The target was a thioesterase domain-containing protein.

Target sequence: MTKIADFLNKNDRFAADAGCRIVEMEEGRAVAEMTVTPHHLNGGGVCQGGALFTLADLALAAVMNSRGQLTFGIENNIMFMASARVGDRLRAEAREVADHPKIPTVEARITNQNGQLLCVVTGVAYRKKEALVME

Starting minibinder: SNYERYYAFDIAILGFDRSMLEQTYAATLIAIAEEEGDEDSDEEDLEALRRLAEKIRQLLAAQ

Modelled complex:
Amino acid sequence: MTKIADFLNKNDRFAADAGCRIVEMEEGRAVAEMTVTPHHLNGGGVCQGGALFTLADLALAAVMNSRGQLTFGIENNIMFMASARVGDRLRAEAREVADHPKIPTVEARITNQNGQLLCVVTGVAYRKKEALVME
Amino acid sequence: SNYERYYAFDIAILGFDRSMLEQTYAATLIAIAEEEGDEDSDEEDLEALRRLAEKIRQLLAAQ
Repeated sequence: MTKIADFLNKNDRFAADAGCRIVEMEEGRAVAEMTVTPHHLNGGGVCQGGALFTLADLALAAVMNSRGQLTFGIENNIMFMASARVGDRLRAEAREVADHPKIPTVEARITNQNGQLLCVVTGVAYRKKEALVME
Repeated sequence: SNYERYYAFDIAILGFDRSMLEQTYAATLIAIAEEEGDEDSDEEDLEALRRLAEKIRQLLAAQ
């Protein structure tokens, strides 16, 4: 596990409280995981769309910040293709689609334990000049 | 270098569909506003973002 993954797993408290964690990290690619519990459910009894986004965003943050400069997502589009249910083991795989010094393009895909595609996020980030400070 | 990264991105967006071009255009305008408000802004980055915005606008108009 890399420094950026350890930093995000510790310091993204919202994602951690939701049960998300980064489990794989490579150049331009990251994987985060979450198991769906009753605390994730919306009023319709399926995993809340916001929880799916939180999981994807953690993996995206790992990818976009892996180059060392402080980088924030500024435009995201999310497509919800199928529901997640209690007990599902979710995997969000994020990758850099196109590099740019200021506005890199990223994508994340969420699948369940059966490989079924649940969600796709396409995003553009904003890269600042300052370094990401990690302890 | 950043010149090579700007150039590679200009090529990459030729493969974007309309939805992705619109998303990138919106983000480019946001980034321009952020750079314009930053006293430590790199003039090269701001100029590159402005050129990118115009390129995307032209690509969208051609569709």

Every structure and every verdict on binding here came from computation, not from measurement.

## T24I + D40E

The binder's Thr24, in helix 2, grazed target Ile103 and Val124, while its loop residue Asp40 made a backbone hydrogen bond to target Lys129. With both mutated, the variant underperformed the starting design in silico.

Ile24 gained no firm packing, Glu40 lost the hydrogen bond, and binder Phe16 came away from target Thr105. Either loss may have mattered, and the starting design remained the current lead.

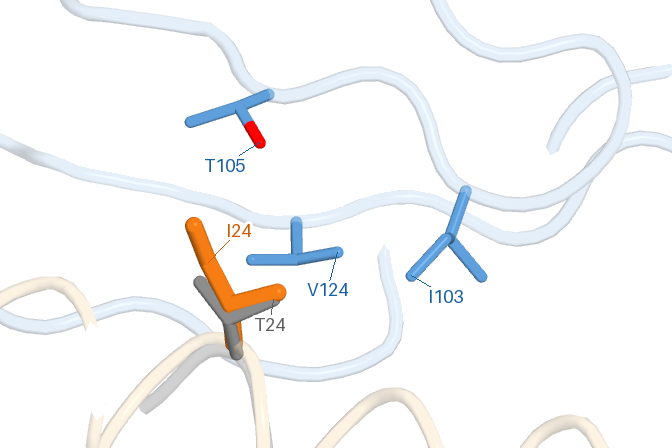
T24I is shown near target Ile103, Thr105 and Val124, with the old side chain gray, the new one orange and target residues blue. The close-ups each come from a single predicted structure, whose polar contacts are dashed; only those that persist from model to model count as bonds in the text.

## R5S + A27I

In binder helix 1, Arg5 formed a salt bridge with target Asp99 and rested on Pro101. In helix 2, Ala27 sat against target Ile74 and Val124. This pair underperformed the current lead in silico by a wide margin.

The binder could no longer be placed reliably. A lost salt bridge and crowding at position 27 were both plausible causes.

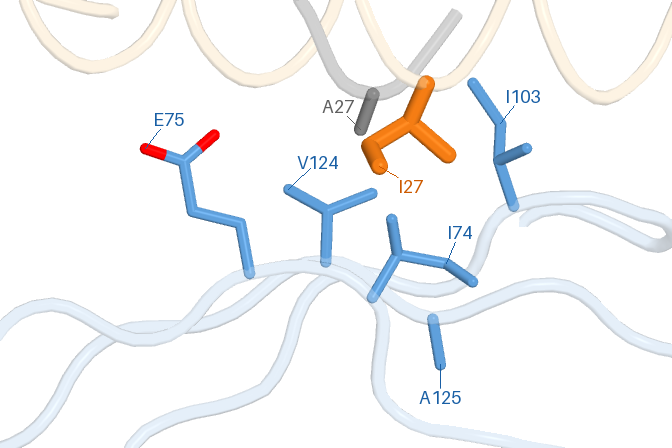
A27I is shown among target Ile74, Glu75, Ile103 and Val124.

## D42T

Asp42, in a binder loop, only brushed target Lys129. Threonine there left the variant about level with the current lead in silico, and it was not adopted.

Thr42 made equally faint contact, suggesting that this charge contributed little.

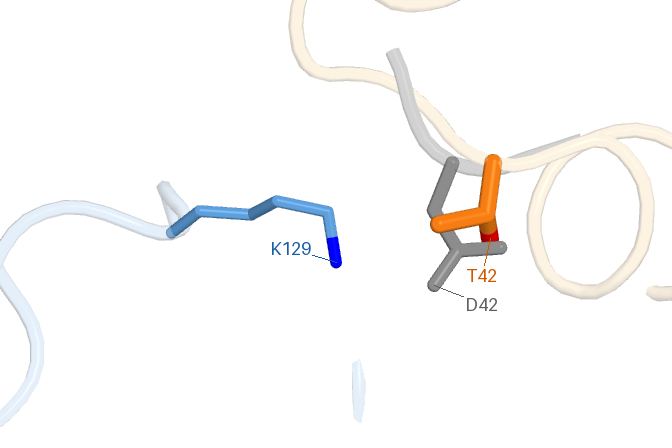
D42T appears beside target Lys129.

## F9L + F16M + E34F

Binder Phe9, in helix 1, lay against target Ala98 and His100. The loop's Phe16 met target Thr105, and Glu34 in helix 2 met target Tyr126. In silico, the triple mutation underperformed badly.

Leu9 touched target His100 and Ile103 but left Ala98, Met16 found no lasting partner, and Phe34 stayed on Tyr126. Removing two aromatic rings probably weakened the packing, though no mutation was isolated.

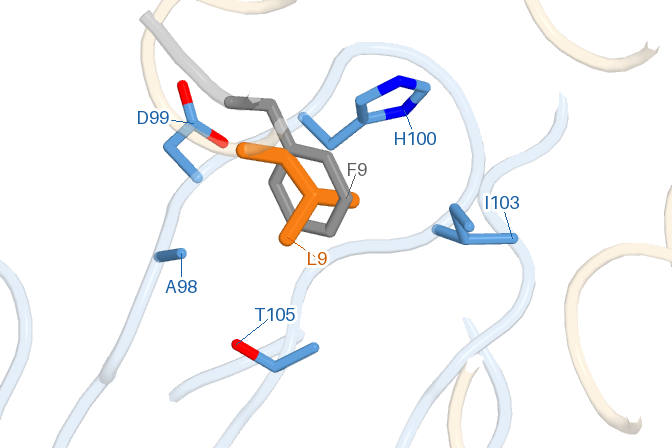
F9L is shown with target Ala98, His100 and Ile103.

## F9N + Q23R

Here the binder's Phe9, which covered target Ala98 and His100, changed along with Gln23 in helix 2, which hydrogen-bonded to the backbones and side chains of target Glu75 and Thr122. The result greatly underperformed the current lead in silico.

Asn9 kept only His100. Arg23 gained a salt bridge to Glu75 and retained its bonds to Thr122, but lost the Glu75 backbone bond. The new charge pair apparently could not make up for the losses.

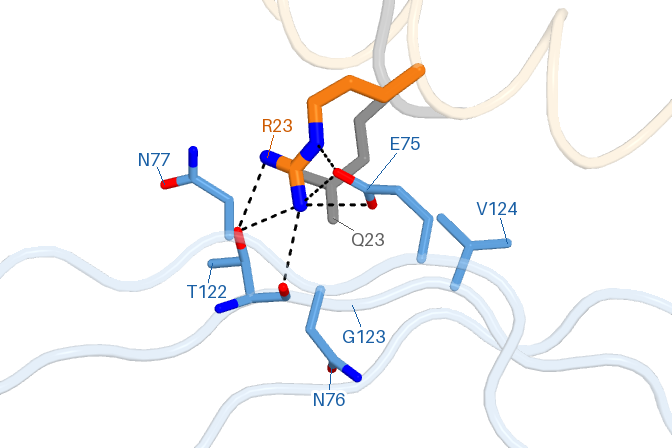
Q23R is drawn with target Glu75, Asn77 and Thr122.

## R5W + D42E

Binder Arg5 paired with target Asp99, despite lying near the target's positive Arg67 and Arg127, while binder Asp42 skimmed target Lys129. Mutating both produced a variant that underperformed severely in silico.

No dependable binding arrangement emerged. Both variants lacking Arg5 had now behaved this way, hinting that its salt bridge mattered, although each carried a second mutation.

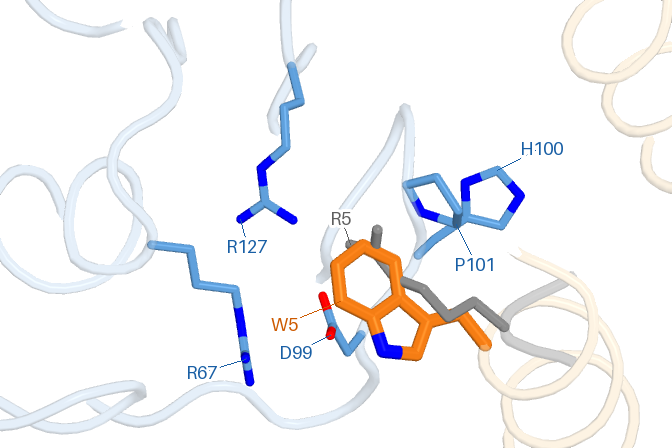
R5W appears near target Arg67, Asp99, Pro101 and Arg127.

## I30K

Ile30, in binder helix 2, made a hydrophobic contact with target Ile74. The lysine variant underperformed the current lead in silico.

Lys30 hydrogen-bonded to the backbone of Ile74 instead of packing against it. That was probably a poor exchange, since water competes for such bonds.

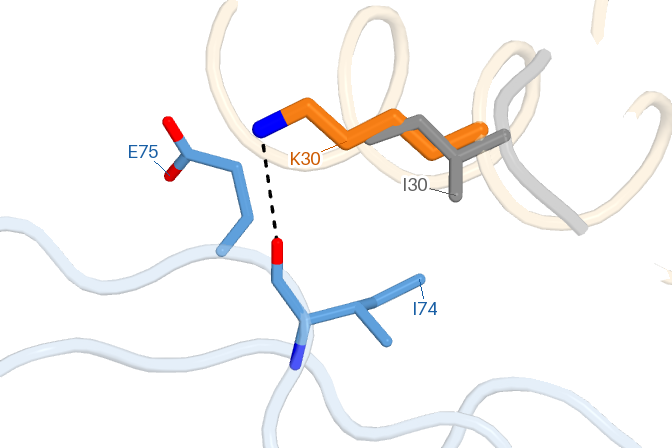
I30K is shown beside target Ile74 and Glu75.

## E35G

Glu35, late in binder helix 2, formed a salt bridge with target Lys102 and a hydrogen bond with Tyr126. With glycine in its place, the design underperformed in silico.

Gly35 hardly reached Tyr126. It gave up those contacts with nothing in return, and its flexibility may also have loosened the helix end.

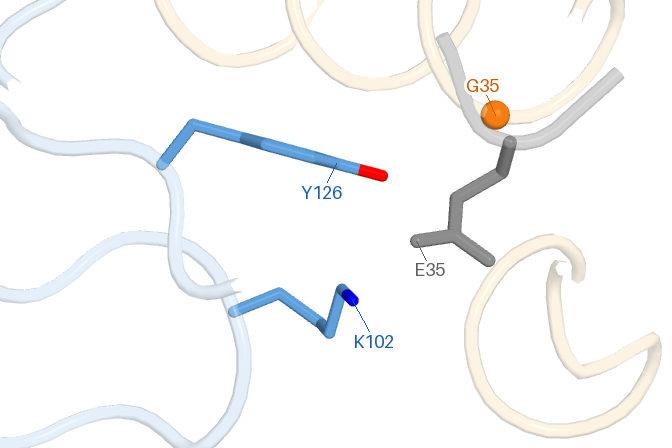
E35G is drawn with target Lys102 and Tyr126.

## E34L

The binder's Glu34 leaned on target Tyr126 without forming a hydrogen bond or salt bridge. Leucine there outperformed the starting design in silico, and this variant became the current lead.

Leu34 met the same ring. A nonpolar side chain likely suited that aromatic surface better than a carboxylate, which is costly to remove from water.

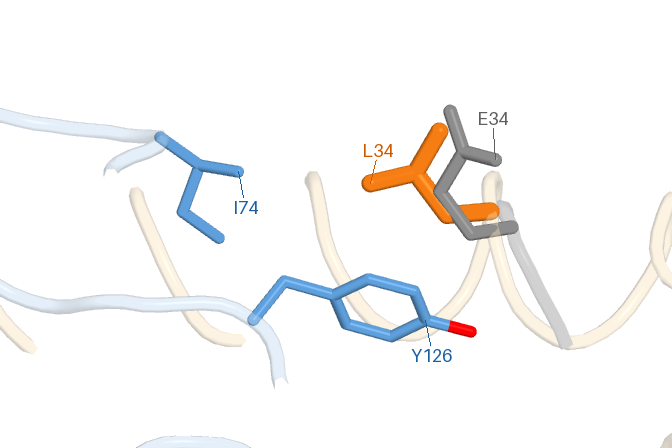
E34L appears with target Ile74 and Tyr126.

## Y6R + E35A

Tyr6, in binder helix 1, rested on target His100 and Pro101, while binder Glu35 still bonded to target Lys102 and Tyr126. Together the mutations outperformed the current lead in silico, and both were carried forward.

Arg6 preserved the tyrosine's contacts, and Ala35 only grazed Tyr126. Binder Asp38 gained a hydrogen bond to that tyrosine and a salt bridge to target Lys128. Those bonds, and alanine's preference for helices, may have offset the loss of Glu35, but neither mutation could be credited alone.

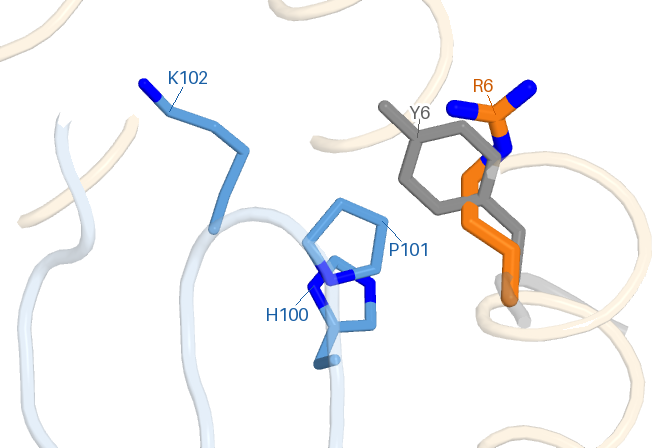
Y6R is shown near target His100, Pro101 and Lys102.

## R6F + Q23A

Binder Arg6 lay on target His100 and Pro101, and binder Gln23 now hydrogen-bonded to target Glu75, Asn77 and Thr122. In silico, this variant underperformed the current lead.

Phe6 kept the same partners, whereas Ala23 scarcely reached the target. The missing glutamine hydrogen bonds were the likelier cause.

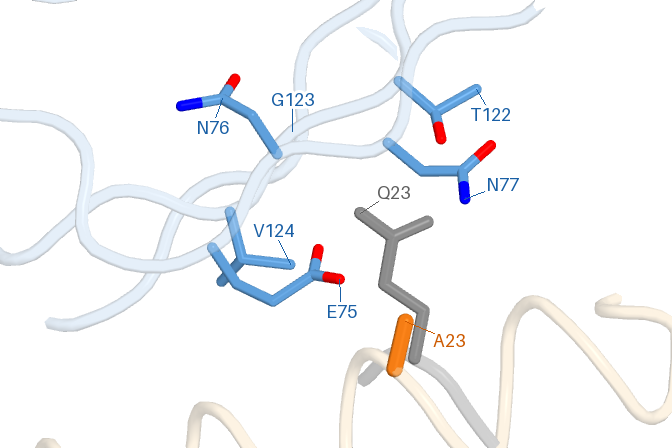
Q23A is drawn among target Glu75, Asn77, Thr122 and Val124.

## A26R + I30K

In binder helix 2, Ala26 had no consistent target contact, and Ile30 touched target Ile74 and Glu75. The double mutation roughly matched the current lead in silico and was set aside.

Arg26 formed a salt bridge with Glu75, while binder Gln23 lost a hydrogen bond to it. Lys30 contacted Ile74 and bonded to its backbone. Because I30K alone had underperformed, a gain from Arg26 may have cancelled a cost from Lys30.

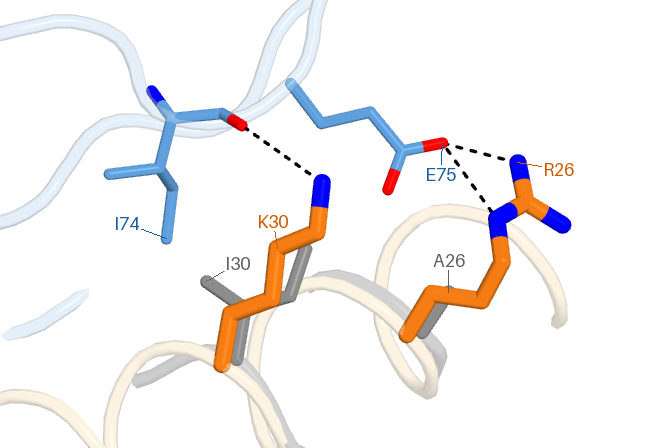
I30K and A26R appear beside target Ile74 and Glu75.

## A26R + A27G + D42T

In the current lead, Ala26 lacked a steady partner, Ala27 sat on target Val124, and Asp42 now paired with target Lys129. This combination outperformed it in silico, so all three mutations were kept.

Arg26 again formed a salt bridge with target Glu75, while Gly27 and Thr42 made only glancing contacts. Binder Arg5 gained a hydrogen bond to target Gln69, and binder Phe9 reached target Thr105. Binder Gln23 traded some contact with Glu75 for packing against Val124. The new salt bridge plausibly helped, and glycine may have let the helix settle differently, but their contributions could not be separated.

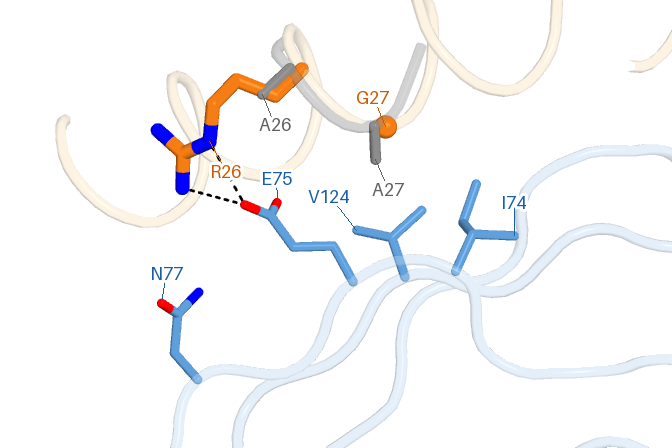
A27G and A26R are shown with target Ile74, Glu75, Asn77 and Val124.

## R26L + A35V + S41Y

Binder Arg26 paired with target Glu75. The binder's Ala35 brushed target Tyr126, to which its loop residue Ser41 hydrogen-bonded. Changing all three gave a variant that underperformed in silico.

Val35 did settle against Tyr126, but Leu26 lost the salt bridge and Tyr41 held no stable contact. The added packing seemingly failed to repay the lost polar bonds.

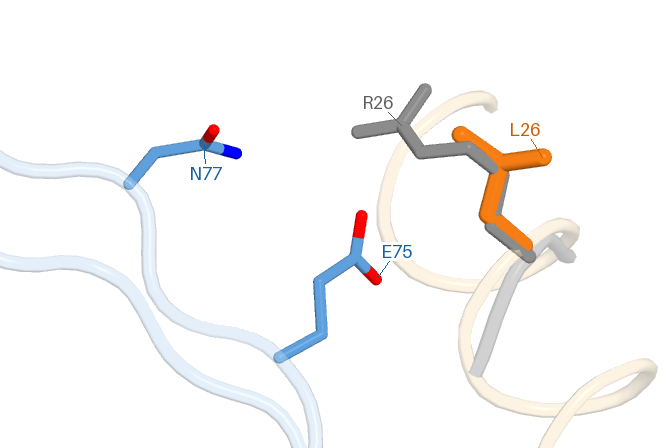
R26L is drawn near target Glu75 and Asn77.

## F16W + G27D + L49V

Binder Phe16 rested on target Val97, and binder Gly27 lightly touched target Ile74, Glu75, Ile103 and Val124. Leu49, in binder helix 3, also met Ile103. The variant underperformed the current lead heavily in silico.

Trp16 spread across target Val97, Ala98 and Thr105, and Val49 shifted to target Lys102. Asp27 pressed a negative charge against hydrophobic Ile74 and Val124, close to negative Glu75. That mismatch was a likely culprit, though not isolated.

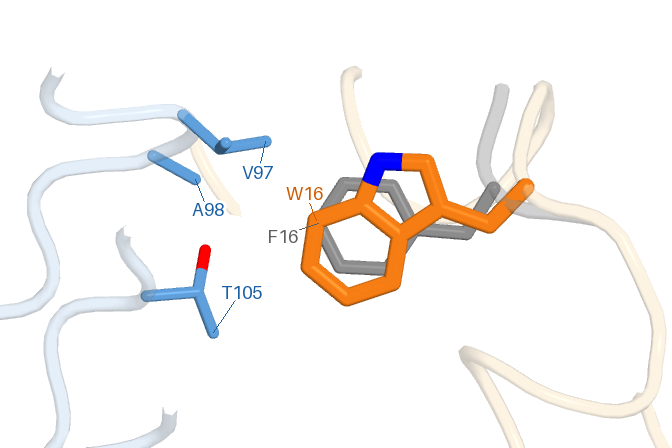
F16W appears with target Val97, Ala98 and Thr105.

## A31D

Ala31, in binder helix 2, placed its methyl group against target Tyr126. This single mutation underperformed the current lead in silico by a large margin.

The prediction gave no trustworthy placement for the binder. A larger, charged side chain probably could not fit this close, nonpolar contact.

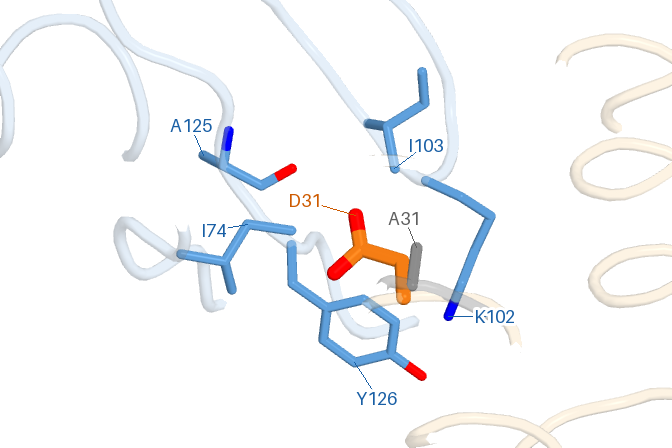
A31D, laid onto the earlier design's pose, is shown near target Ile74, Lys102, Ile103 and Tyr126.

## What the predictions favored

The best design carried Y6R + A26R + A27G + E34L + E35A + D42T. It far outperformed the start in silico, with a confidently predicted interface.

Final sequence: SNYERRYAFDIAILGFDRSMLEQTYRGTLIAIALAEGDEDSTEEDLEALRRLAEKIRQLLAAQ

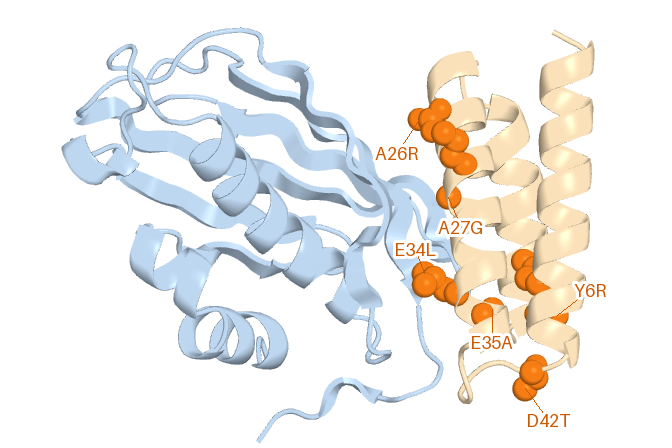
The whole final complex is shown with the target pale blue, the binder pale orange and side chains that differ from the start as orange spheres.

The predictions favored hydrophobic packing across the target's strands: binder Phe9 on target Ala98 and His100, binder Ile30 on target Ile74, and binder Ala31 and Leu34 on target Tyr126. Leu34 was the only improvement isolated by a single mutation. The binder's Phe16, Met20, Leu49 and Leu52 extended this nonpolar surface.

Around it, they favored well-matched polar side chains: binder Arg5 for target Asp99, binder Gln23 for target Glu75 and Thr122, and binder Arg26 for that same glutamate. The binder's loop added bonds from Asp38 and Ser41 to target Tyr126. Support for these came from combined mutations and was therefore less direct.

Finally, the predictions favored keeping binder positions 27 and 31 small and uncharged. They argued against lysine at 30, glycine at 35, and variants that gave up the ring of Phe9, the charge of Arg5 or the hydrogen bonds of Gln23.